The target is prefoldin subunit beta.

Target sequence: MATEPQQSQQAQQLIGQAQAYQQQLQNVVAQKEAFNMQLMEIKRAVEELENVKEDVYKVAGPILVKSDPKAVKKELEEKVELIDLRLKTLEKGEEKLKKQIEDLKLKLSKIS

Starting nanobody, numbered sequentially along the chain: EVQLVESGGGLVQAGGSLRLSCVASGISLSGHALAWYRQPPGNERDWVATIDEFGTDYADSVKGRFTVSRDNAKNTLYLQMNSLEPEDTATYYCWDWDSQIWGQGTLVTVSS

Predicted structure:
Amino acid sequence: MATEPQQSQQAQQLIGQAQAYQQQLQNVVAQKEAFNMQLMEIKRAVEELENVKEDVYKVAGPILVKSDPKAVKKELEEKVELIDLRLKTLEKGEEKLKKQIEDLKLKLSKIS
Amino acid sequence: EVQLVESGGGLVQAGGSLRLSCVASGISLSGHALAWYRQPPGNERDWVATIDEFGTDYADSVKGRFTVSRDNAKNTLYLQMNSLEPEDTATYYCWDWDSQIWGQGTLVTVSS
Repeated sequence: MATEPQQSQQAQQLIGQAQAYQQQLQNVVAQKEAFNMQLMEIKRAVEELENVKEDVYKVAGPILVKSDPKAVKKELEEKVELIDLRLKTLEKGEEKLKKQIEDLKLKLSKIS
Repeated sequence: EVQLVESGGGLVQAGGSLRLSCVASGISLSGHALAWYRQPPGNERDWVATIDEFGTDYADSVKGRFTVSRDNAKNTLYLQMNSLEPEDTATYYCWDWDSQIWGQGTLVTVSS
């Protein structure tokens, strides 16, 4: 049976872990928000390209490159697939972090 | 100049092994979400594996045969490929979600 000092050390470790997971969760939510904003921009660009027949300008670092609109649309659609995959992995990570936080809260309630 | 350079591809017999490397220059990969993709001849680019802050994940077709890892000191992402099959023949690319850049690719050919 743990003594009073050992229970206090265990509680402090669990609180520290919960705080670390909560910070990770905030970072995941922020990343998801940033990628969703990027998706909105890309989807708007794809809509703008729907019936464009003239060359367009693609941002390449500090310069603009004259580009074929069909090729640019294909590149943007590929980027959507990459971002969607990343969002799925971030969703799984968020779910895992929420479960870990709930498990720590349960452990803390048992130490009372 | 920021770039990712893959190496380690080549011709290998079915059942063999290869280790691919992706070395970054101009950026640090530490803390980044990174992936391997592959493009079979005449086909679209397919996701293979991811390594990020939550760990690793794999496409079903490569689970148990491929292992993704990283060495932050060498600024390098690895893909260990075991029990290779002819269907693994492709150009392999590394991808960095944080910087949103691709490597140039390394060709893996698996003969029967």

All structures here are computed, so every effect on binding is a prediction rather than a measurement.

The first variant is E53Q+W95F. In the starting binder, E53 in CDR2 forms a salt bridge with target R86, and W95 in CDR3 rests against target L82. The way I see it, the pair is a large predicted loss for binding. The variant has no reliable docked position, so its contacts cannot be read. Removing a charge while shrinking an aromatic side chain may be too much at once, but the two effects cannot be separated.

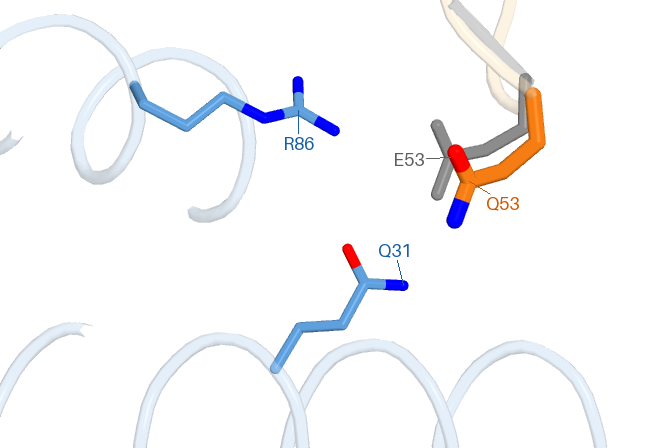
E53Q beside target Q31 and R86, with the old side chain in gray, the new one in orange and target residues in blue. The close-ups each come from a single predicted structure, whose polar contacts are dashed; the text counts only contacts that most of the models share.

W95M+W97Q replaces two CDR3 tryptophans. Binder W95 touches target L82, while W97 hydrogen-bonds to that residue's backbone and lies against target L85 and R86. Predicted affinity class, relative to the start: compromised. M95 still meets target L82, but Q97 only grazes R86. Binder D98 gains a salt bridge to target R86 and binder Q100 reaches L82, while binder Y37, W47 and D52 lose their respective contacts with target L82, L85 and R86. Polar glutamine probably covers this patch poorly, though M95 may share the blame.

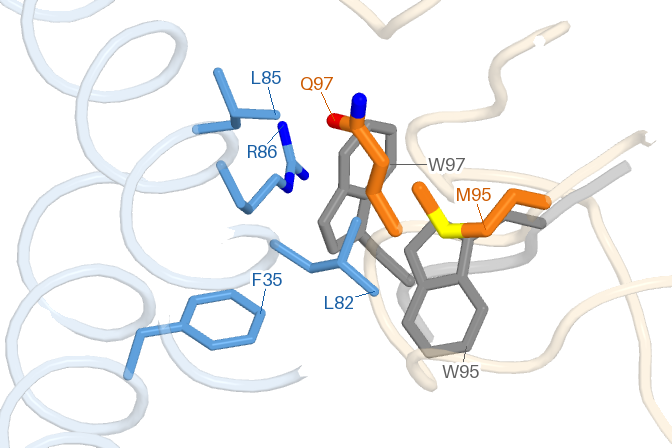
W95M and W97Q with target F35, L82, L85 and R86.

D52E+F54L changes CDR2, where D52 pairs with target R86 and F54 sits against target V28, G93 and L97. Benchmarked against the best design so far, still the start, the variant ranks far lower for predicted binding. No dependable binding mode emerges. Charge and hydrophobic character are both conserved, which suggests that side-chain length or shape matters at one or both sites.

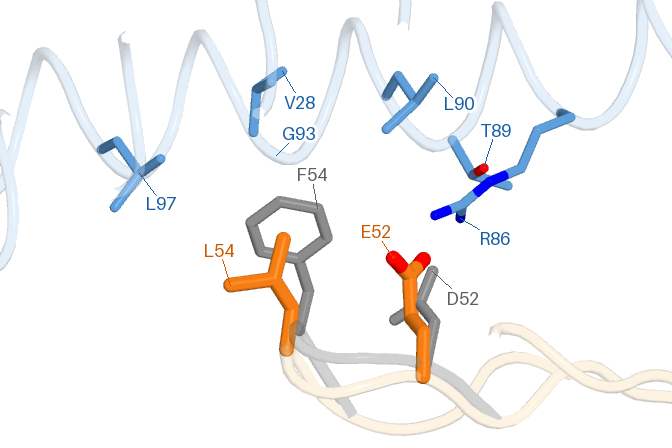
D52E and F54L laid onto the earlier design's pose, with target V28, R86, G93 and L97.

D52W+Q100T alters two polar contacts: the salt bridge from binder D52 to target R86, and the hydrogen bonds from Q100 in CDR3 to target Q38 and K79. I read the prediction as a heavy loss for binding. The binder's placement becomes uncertain. Tryptophan may be too bulky beside the arginine, and threonine may be too short to reach glutamine's partners.

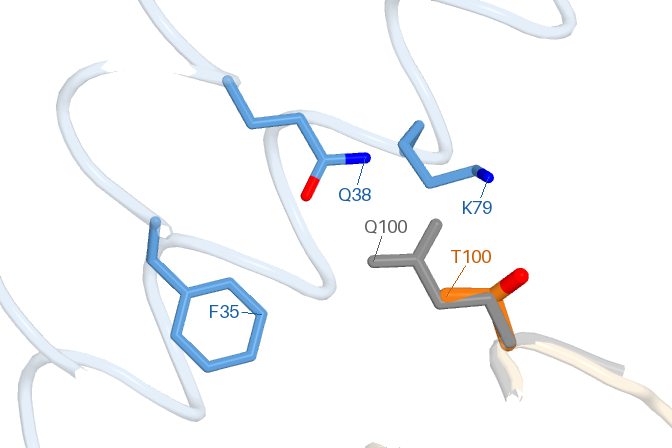
Q100T superimposed on the earlier design's pose, near target F35, Q38 and K79.

In A33V+F54W, the CDR1 alanine that just brushes target R86 grows, as does the CDR2 ring lying on target V28, G93 and L97. Predicted affinity class: essentially unaltered, so the starting design stays. V33 now presses on target R86, and W54 contacts target G93 and K96, with a backbone hydrogen bond to K96. Binder W97 picks up target F35 and I83 but gives up its hydrogen bond to L82, and binder D52 and E53 both lose their salt bridges to R86. Added packing seems to roughly offset the lost polar contacts.

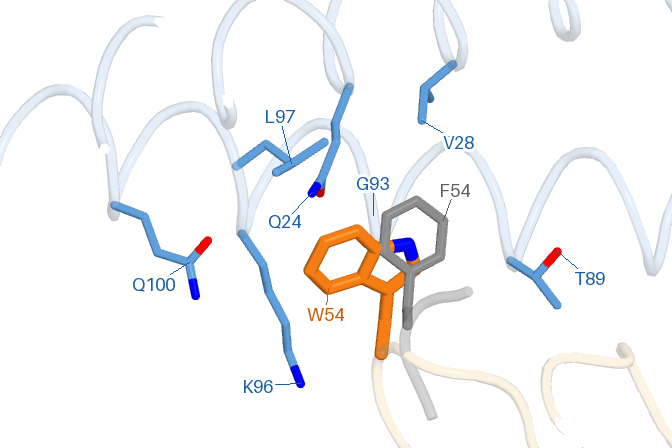
F54W among target Q24, V28, G93, K96 and L97.

A33G+F54T puts smaller residues at the same positions, replacing the alanine at the edge of target R86 and the ring against target V28, G93 and L97. Set against the best design so far, this variant ranks lower for predicted binding. Its modelled position is too uncertain to assign contacts. Threonine offers much less nonpolar surface than phenylalanine, and glycine may loosen CDR1, so either could contribute.

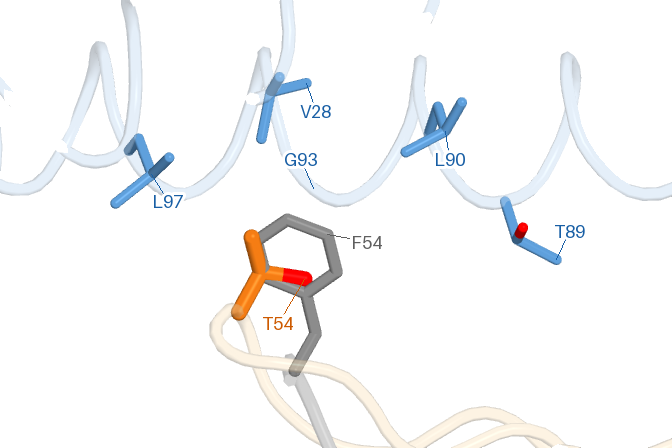
F54T with target V28, T89, L90, G93 and L97.

A33Y+D52L changes two binder neighbours of target R86: A33, which scarcely reaches it, and D52, which pairs with its charge. As I see it, this is a large loss for computed binding. The model finds no convincing arrangement of the two chains. A plausible reading is that two larger, uncharged side chains crowd the arginine while removing one of its acidic partners.

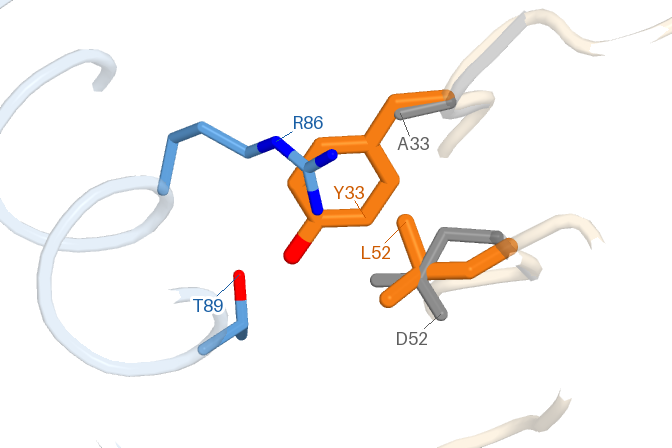
A33Y and D52L placed on the earlier design's pose, beside target R86 and T89.

D52N+E53Y replaces both CDR2 acids that form salt bridges with target R86. Expected affinity class: severely compromised. There is no trustworthy pose to inspect. Asparagine keeps roughly the shape of aspartate, so the loss of negative charge near the arginine is a reasonable suspect, although the bulk of tyrosine could also matter.

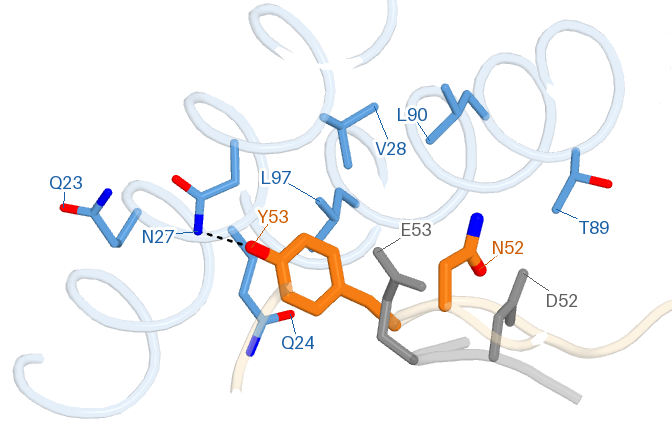
D52N and E53Y with target Q23, Q24, N27, V28, T89, L90 and L97.

F54S+W97Y changes an aromatic residue in each of two binder loops. F54 covers target V28, G93 and L97, while W97 lies on target L85 and R86 and bonds to the backbone of L82. Compared with the best design so far, the variant ranks far lower for modelled binding. It does not dock with confidence. Serine probably leaves the nonpolar patch uncovered, and tyrosine may not reproduce the fit of tryptophan.

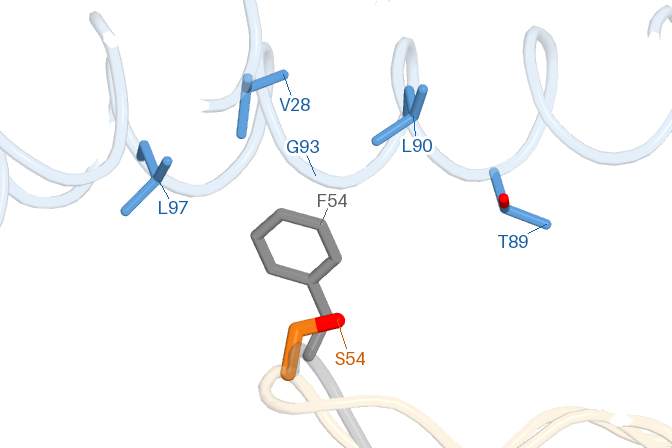
F54S overlaid on the earlier design's pose, facing target V28, T89, L90, G93 and L97.

E53L+F54L puts leucines in place of the binder's acid paired with target R86 and its adjacent ring on target V28, G93 and L97. To my eye, the prediction is a major loss for binding. The new contacts are unresolved. This is the second poor result containing F54L, which hints that leucine cannot stand in for a flat ring, but both variants also alter an acid.

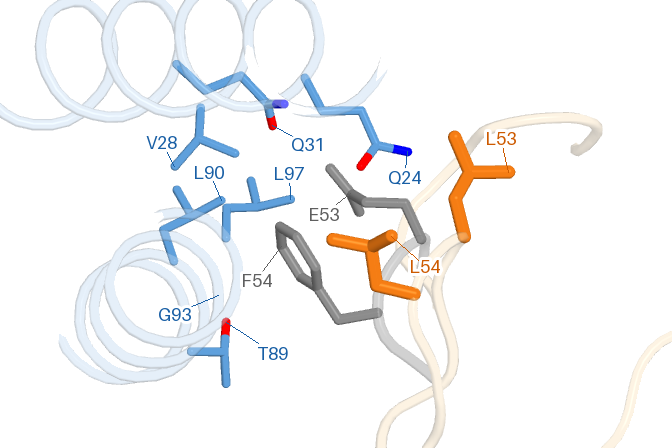
E53L and F54L on the earlier design's pose, with target Q24, V28, Q31, G93 and L97.

S28T+W97M combines changes in CDR1 and CDR3. Binder S28 has no consistent contact with the target, whereas W97 lies against target L85 and R86 and hydrogen-bonds to the L82 backbone. Predicted affinity class: improved, and both mutations are carried forward. T28 likewise makes no lasting contact, and M97 keeps the packing on target L85 and R86 without the hydrogen bond. Target R86 now pairs with binder D98 instead of D52 and E53. The D98 bridge also appeared in the W97Q variant, so it is unlikely to be sufficient alone. Flexible methionine may allow that bridge while preserving nonpolar cover, though a contribution from T28 cannot be excluded.

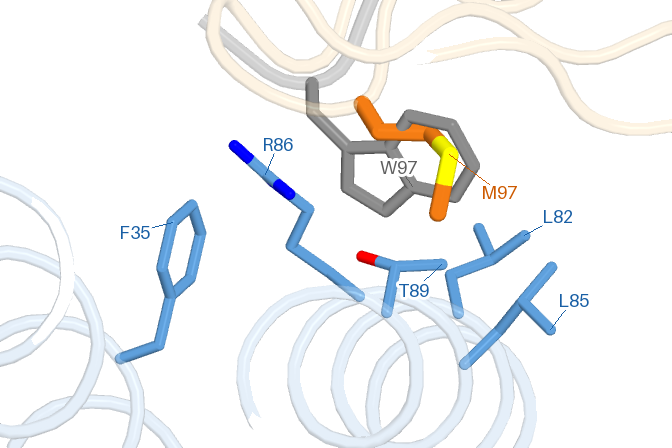
W97M beside target F35, L82, L85, R86 and T89.

F54S+Q100I is made on this new background. Here binder F54 touches target V28, G93 and L97 and makes a backbone hydrogen bond to K96, while binder Q100 hydrogen-bonds to target Q38. Benchmarked against the best design so far, the variant ranks far lower for predicted binding. No well-defined complex results. As in the earlier F54S variant, losing the ring is a likely cause, and the effect of isoleucine cannot be judged separately.

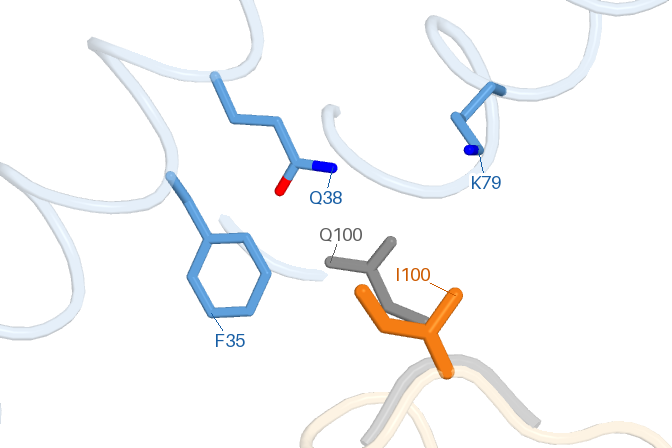
Q100I laid onto the earlier design's pose, near target F35, Q38 and K79.

D98L+Q100A replaces two polar CDR3 residues: D98, which bridges to target R86, and Q100, which bonds to target Q38. The way I see it, the pair is a steep loss for expected binding. The binder cannot be placed reliably. Neither new side chain can form a salt bridge or hydrogen bond, and the target's arginine may be left without a compensating charge.

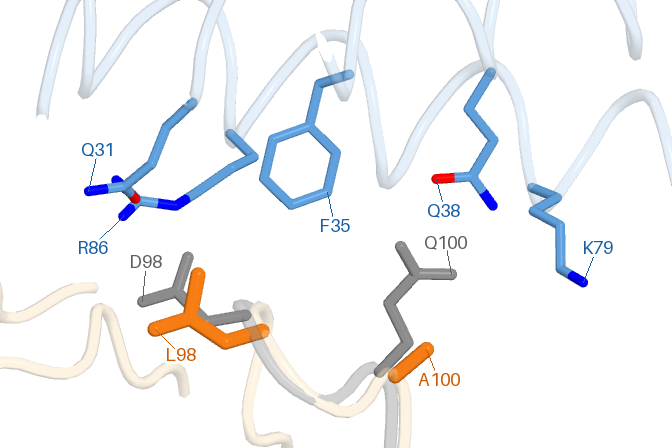
D98L and Q100A superimposed on the earlier design's pose, with target Q31, F35, Q38, K79 and R86.

A33I+D98Q changes two contacts with target R86, the packing of binder A33 and the salt bridge from binder D98. Computed affinity class: strongly compromised. The pose is too doubtful to describe. Glutamine can hydrogen-bond but lacks the charge of aspartate, and isoleucine may need more room than the site allows.

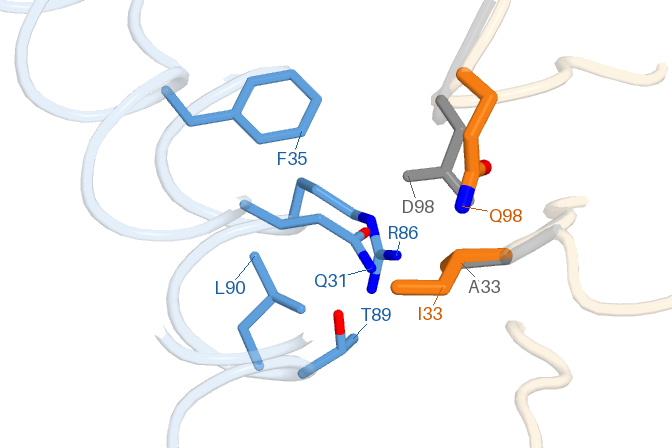
A33I and D98Q on the earlier design's pose, among target Q31, F35, R86, T89 and L90.

F54H+D98S swaps the binder ring that meets target V28, G93, K96 and L97, along with the acid paired with target R86. Next to the best design so far, it ranks much lower for predicted binding. Modelling yields no credible interface. Histidine retains a ring but is smaller and more polar, and serine is neutral, so both the nonpolar contact and the charge pairing may suffer.

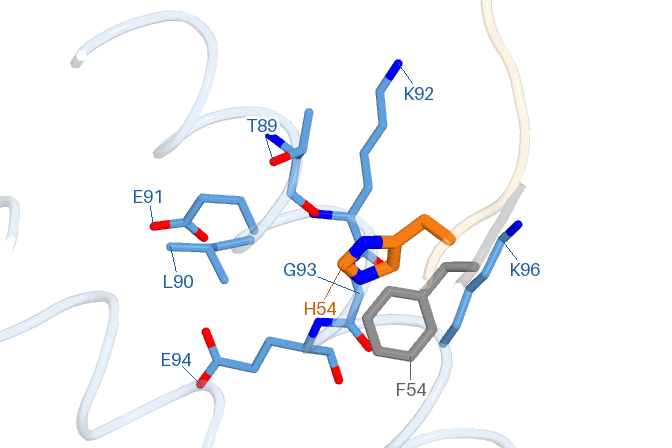
F54H overlaid on the earlier design's pose, alongside target T89, L90, K92, G93 and K96.

W95F+Q100M changes CDR3, where W95 leans on target L82 and Q100 hydrogen-bonds to target Q38. I read this as a predicted gain for binding, and both mutations join the best design so far. F95 keeps the contact with target L82, while M100 trades the hydrogen bond for packing against target L82 and I83. Methionine plausibly extends the hydrophobic cluster around L82, and the smaller ring may help accommodate it. W95F fared badly with E53Q on the starting design, so that result probably reflects the partner mutation or the background.

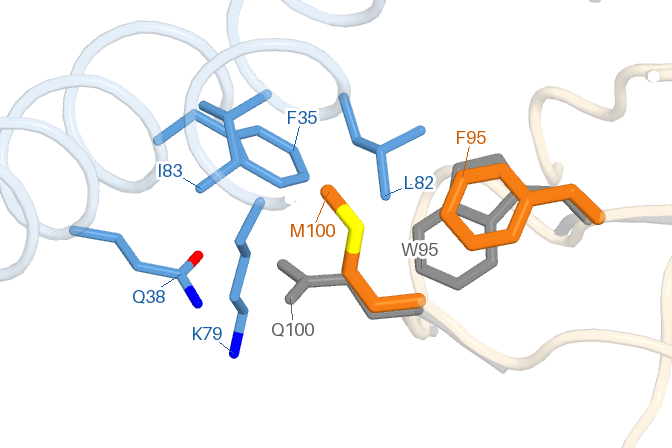
W95F and Q100M with target F35, Q38, K79, L82 and I83.

A33D+F54V starts from that updated design. Binder A33 rests on target R86, and F54 lies against target V28, G93, K96 and L97, with a backbone hydrogen bond to K96. Predicted affinity class: badly compromised. No clear docking geometry is found. An acid near arginine might seem favourable, but a poorly aligned charge is costly to bury, and valine probably cannot span the patch that phenylalanine covers.

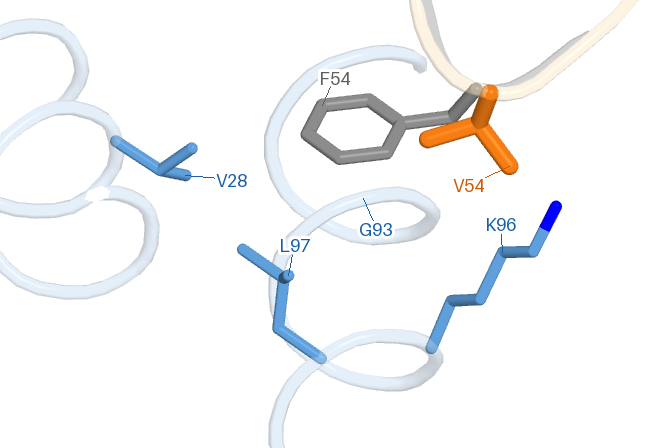
F54V placed on the earlier design's pose, against target V28, G93, K96 and L97.

D52Y+D98N replaces two binder aspartates. D52 now only skims target R86 and T89, while D98 holds the salt bridge to R86. Benchmarked against the best design so far, the variant ranks far lower for computed binding. Its contacts cannot be assigned with confidence. Asparagine preserves size but removes charge, which again points toward the salt bridge, although tyrosine could also crowd the target helix.

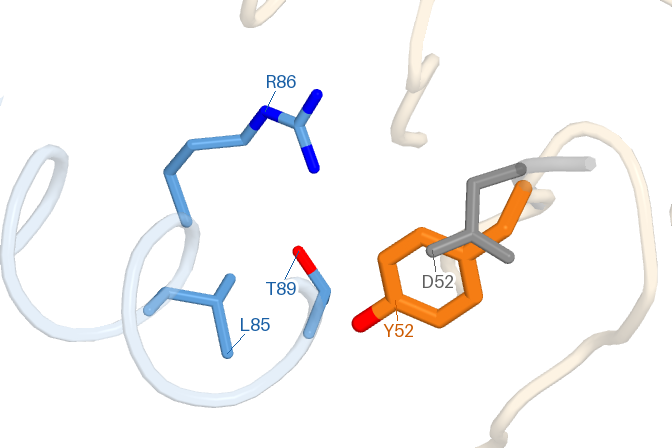
D52Y laid onto the earlier design's pose, beside target L85, R86 and T89.

The best design overall is S28T+W95F+W97M+Q100M. Its predicted binding is far better than that of the start, and its interface is modelled with moderate confidence.

Final sequence: EVQLVESGGGLVQAGGSLRLSCVASGITLSGHALAWYRQPPGNERDWVATIDEFGTDYADSVKGRFTVSRDNAKNTLYLQMNSLEPEDTATYYCFDMDSMIWGQGTLVTVSS

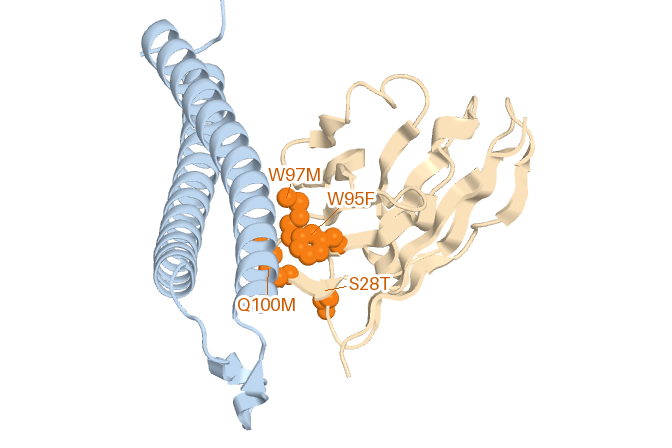
The whole final complex, with the target in pale blue, the binder in pale orange and the side chains that differ from the start as orange spheres.

The predictions favor a binder that covers the target's helical surface at L82, I83 and L85 with nonpolar side chains. Binder Y37, F95, M100 and W102 gather around target L82, with M100 also reaching I83, and binder W47 and M97 cover target L85. Methionine suits binder positions 97 and 100 even at the cost of hydrogen bonds, and position 95 accommodates either phenylalanine or tryptophan. Farther along, the target patch of V28, G93, K96 and L97 appears to prefer a large hydrophobic ring at binder position 54. Phenylalanine is retained there, and tryptophan is tolerated alongside A33V.

The favored design also pairs the target's positive charges with acids, binder D98 with target R86 and binder D57 with target K92, though D57 is never varied. A small residue at binder position 33, alanine or possibly valine, fits against the arginine.

The predictions argue against smaller or polar residues at binder position 54, a neutral residue at 98, glutamine at 97, and bulky residues at 33 or 52. Every variant that replaces binder D52 or E53 also fares poorly, even though the final interface lacks their salt bridges, so both are best kept. Because all mutations come in pairs, these preferences for individual positions remain inferences.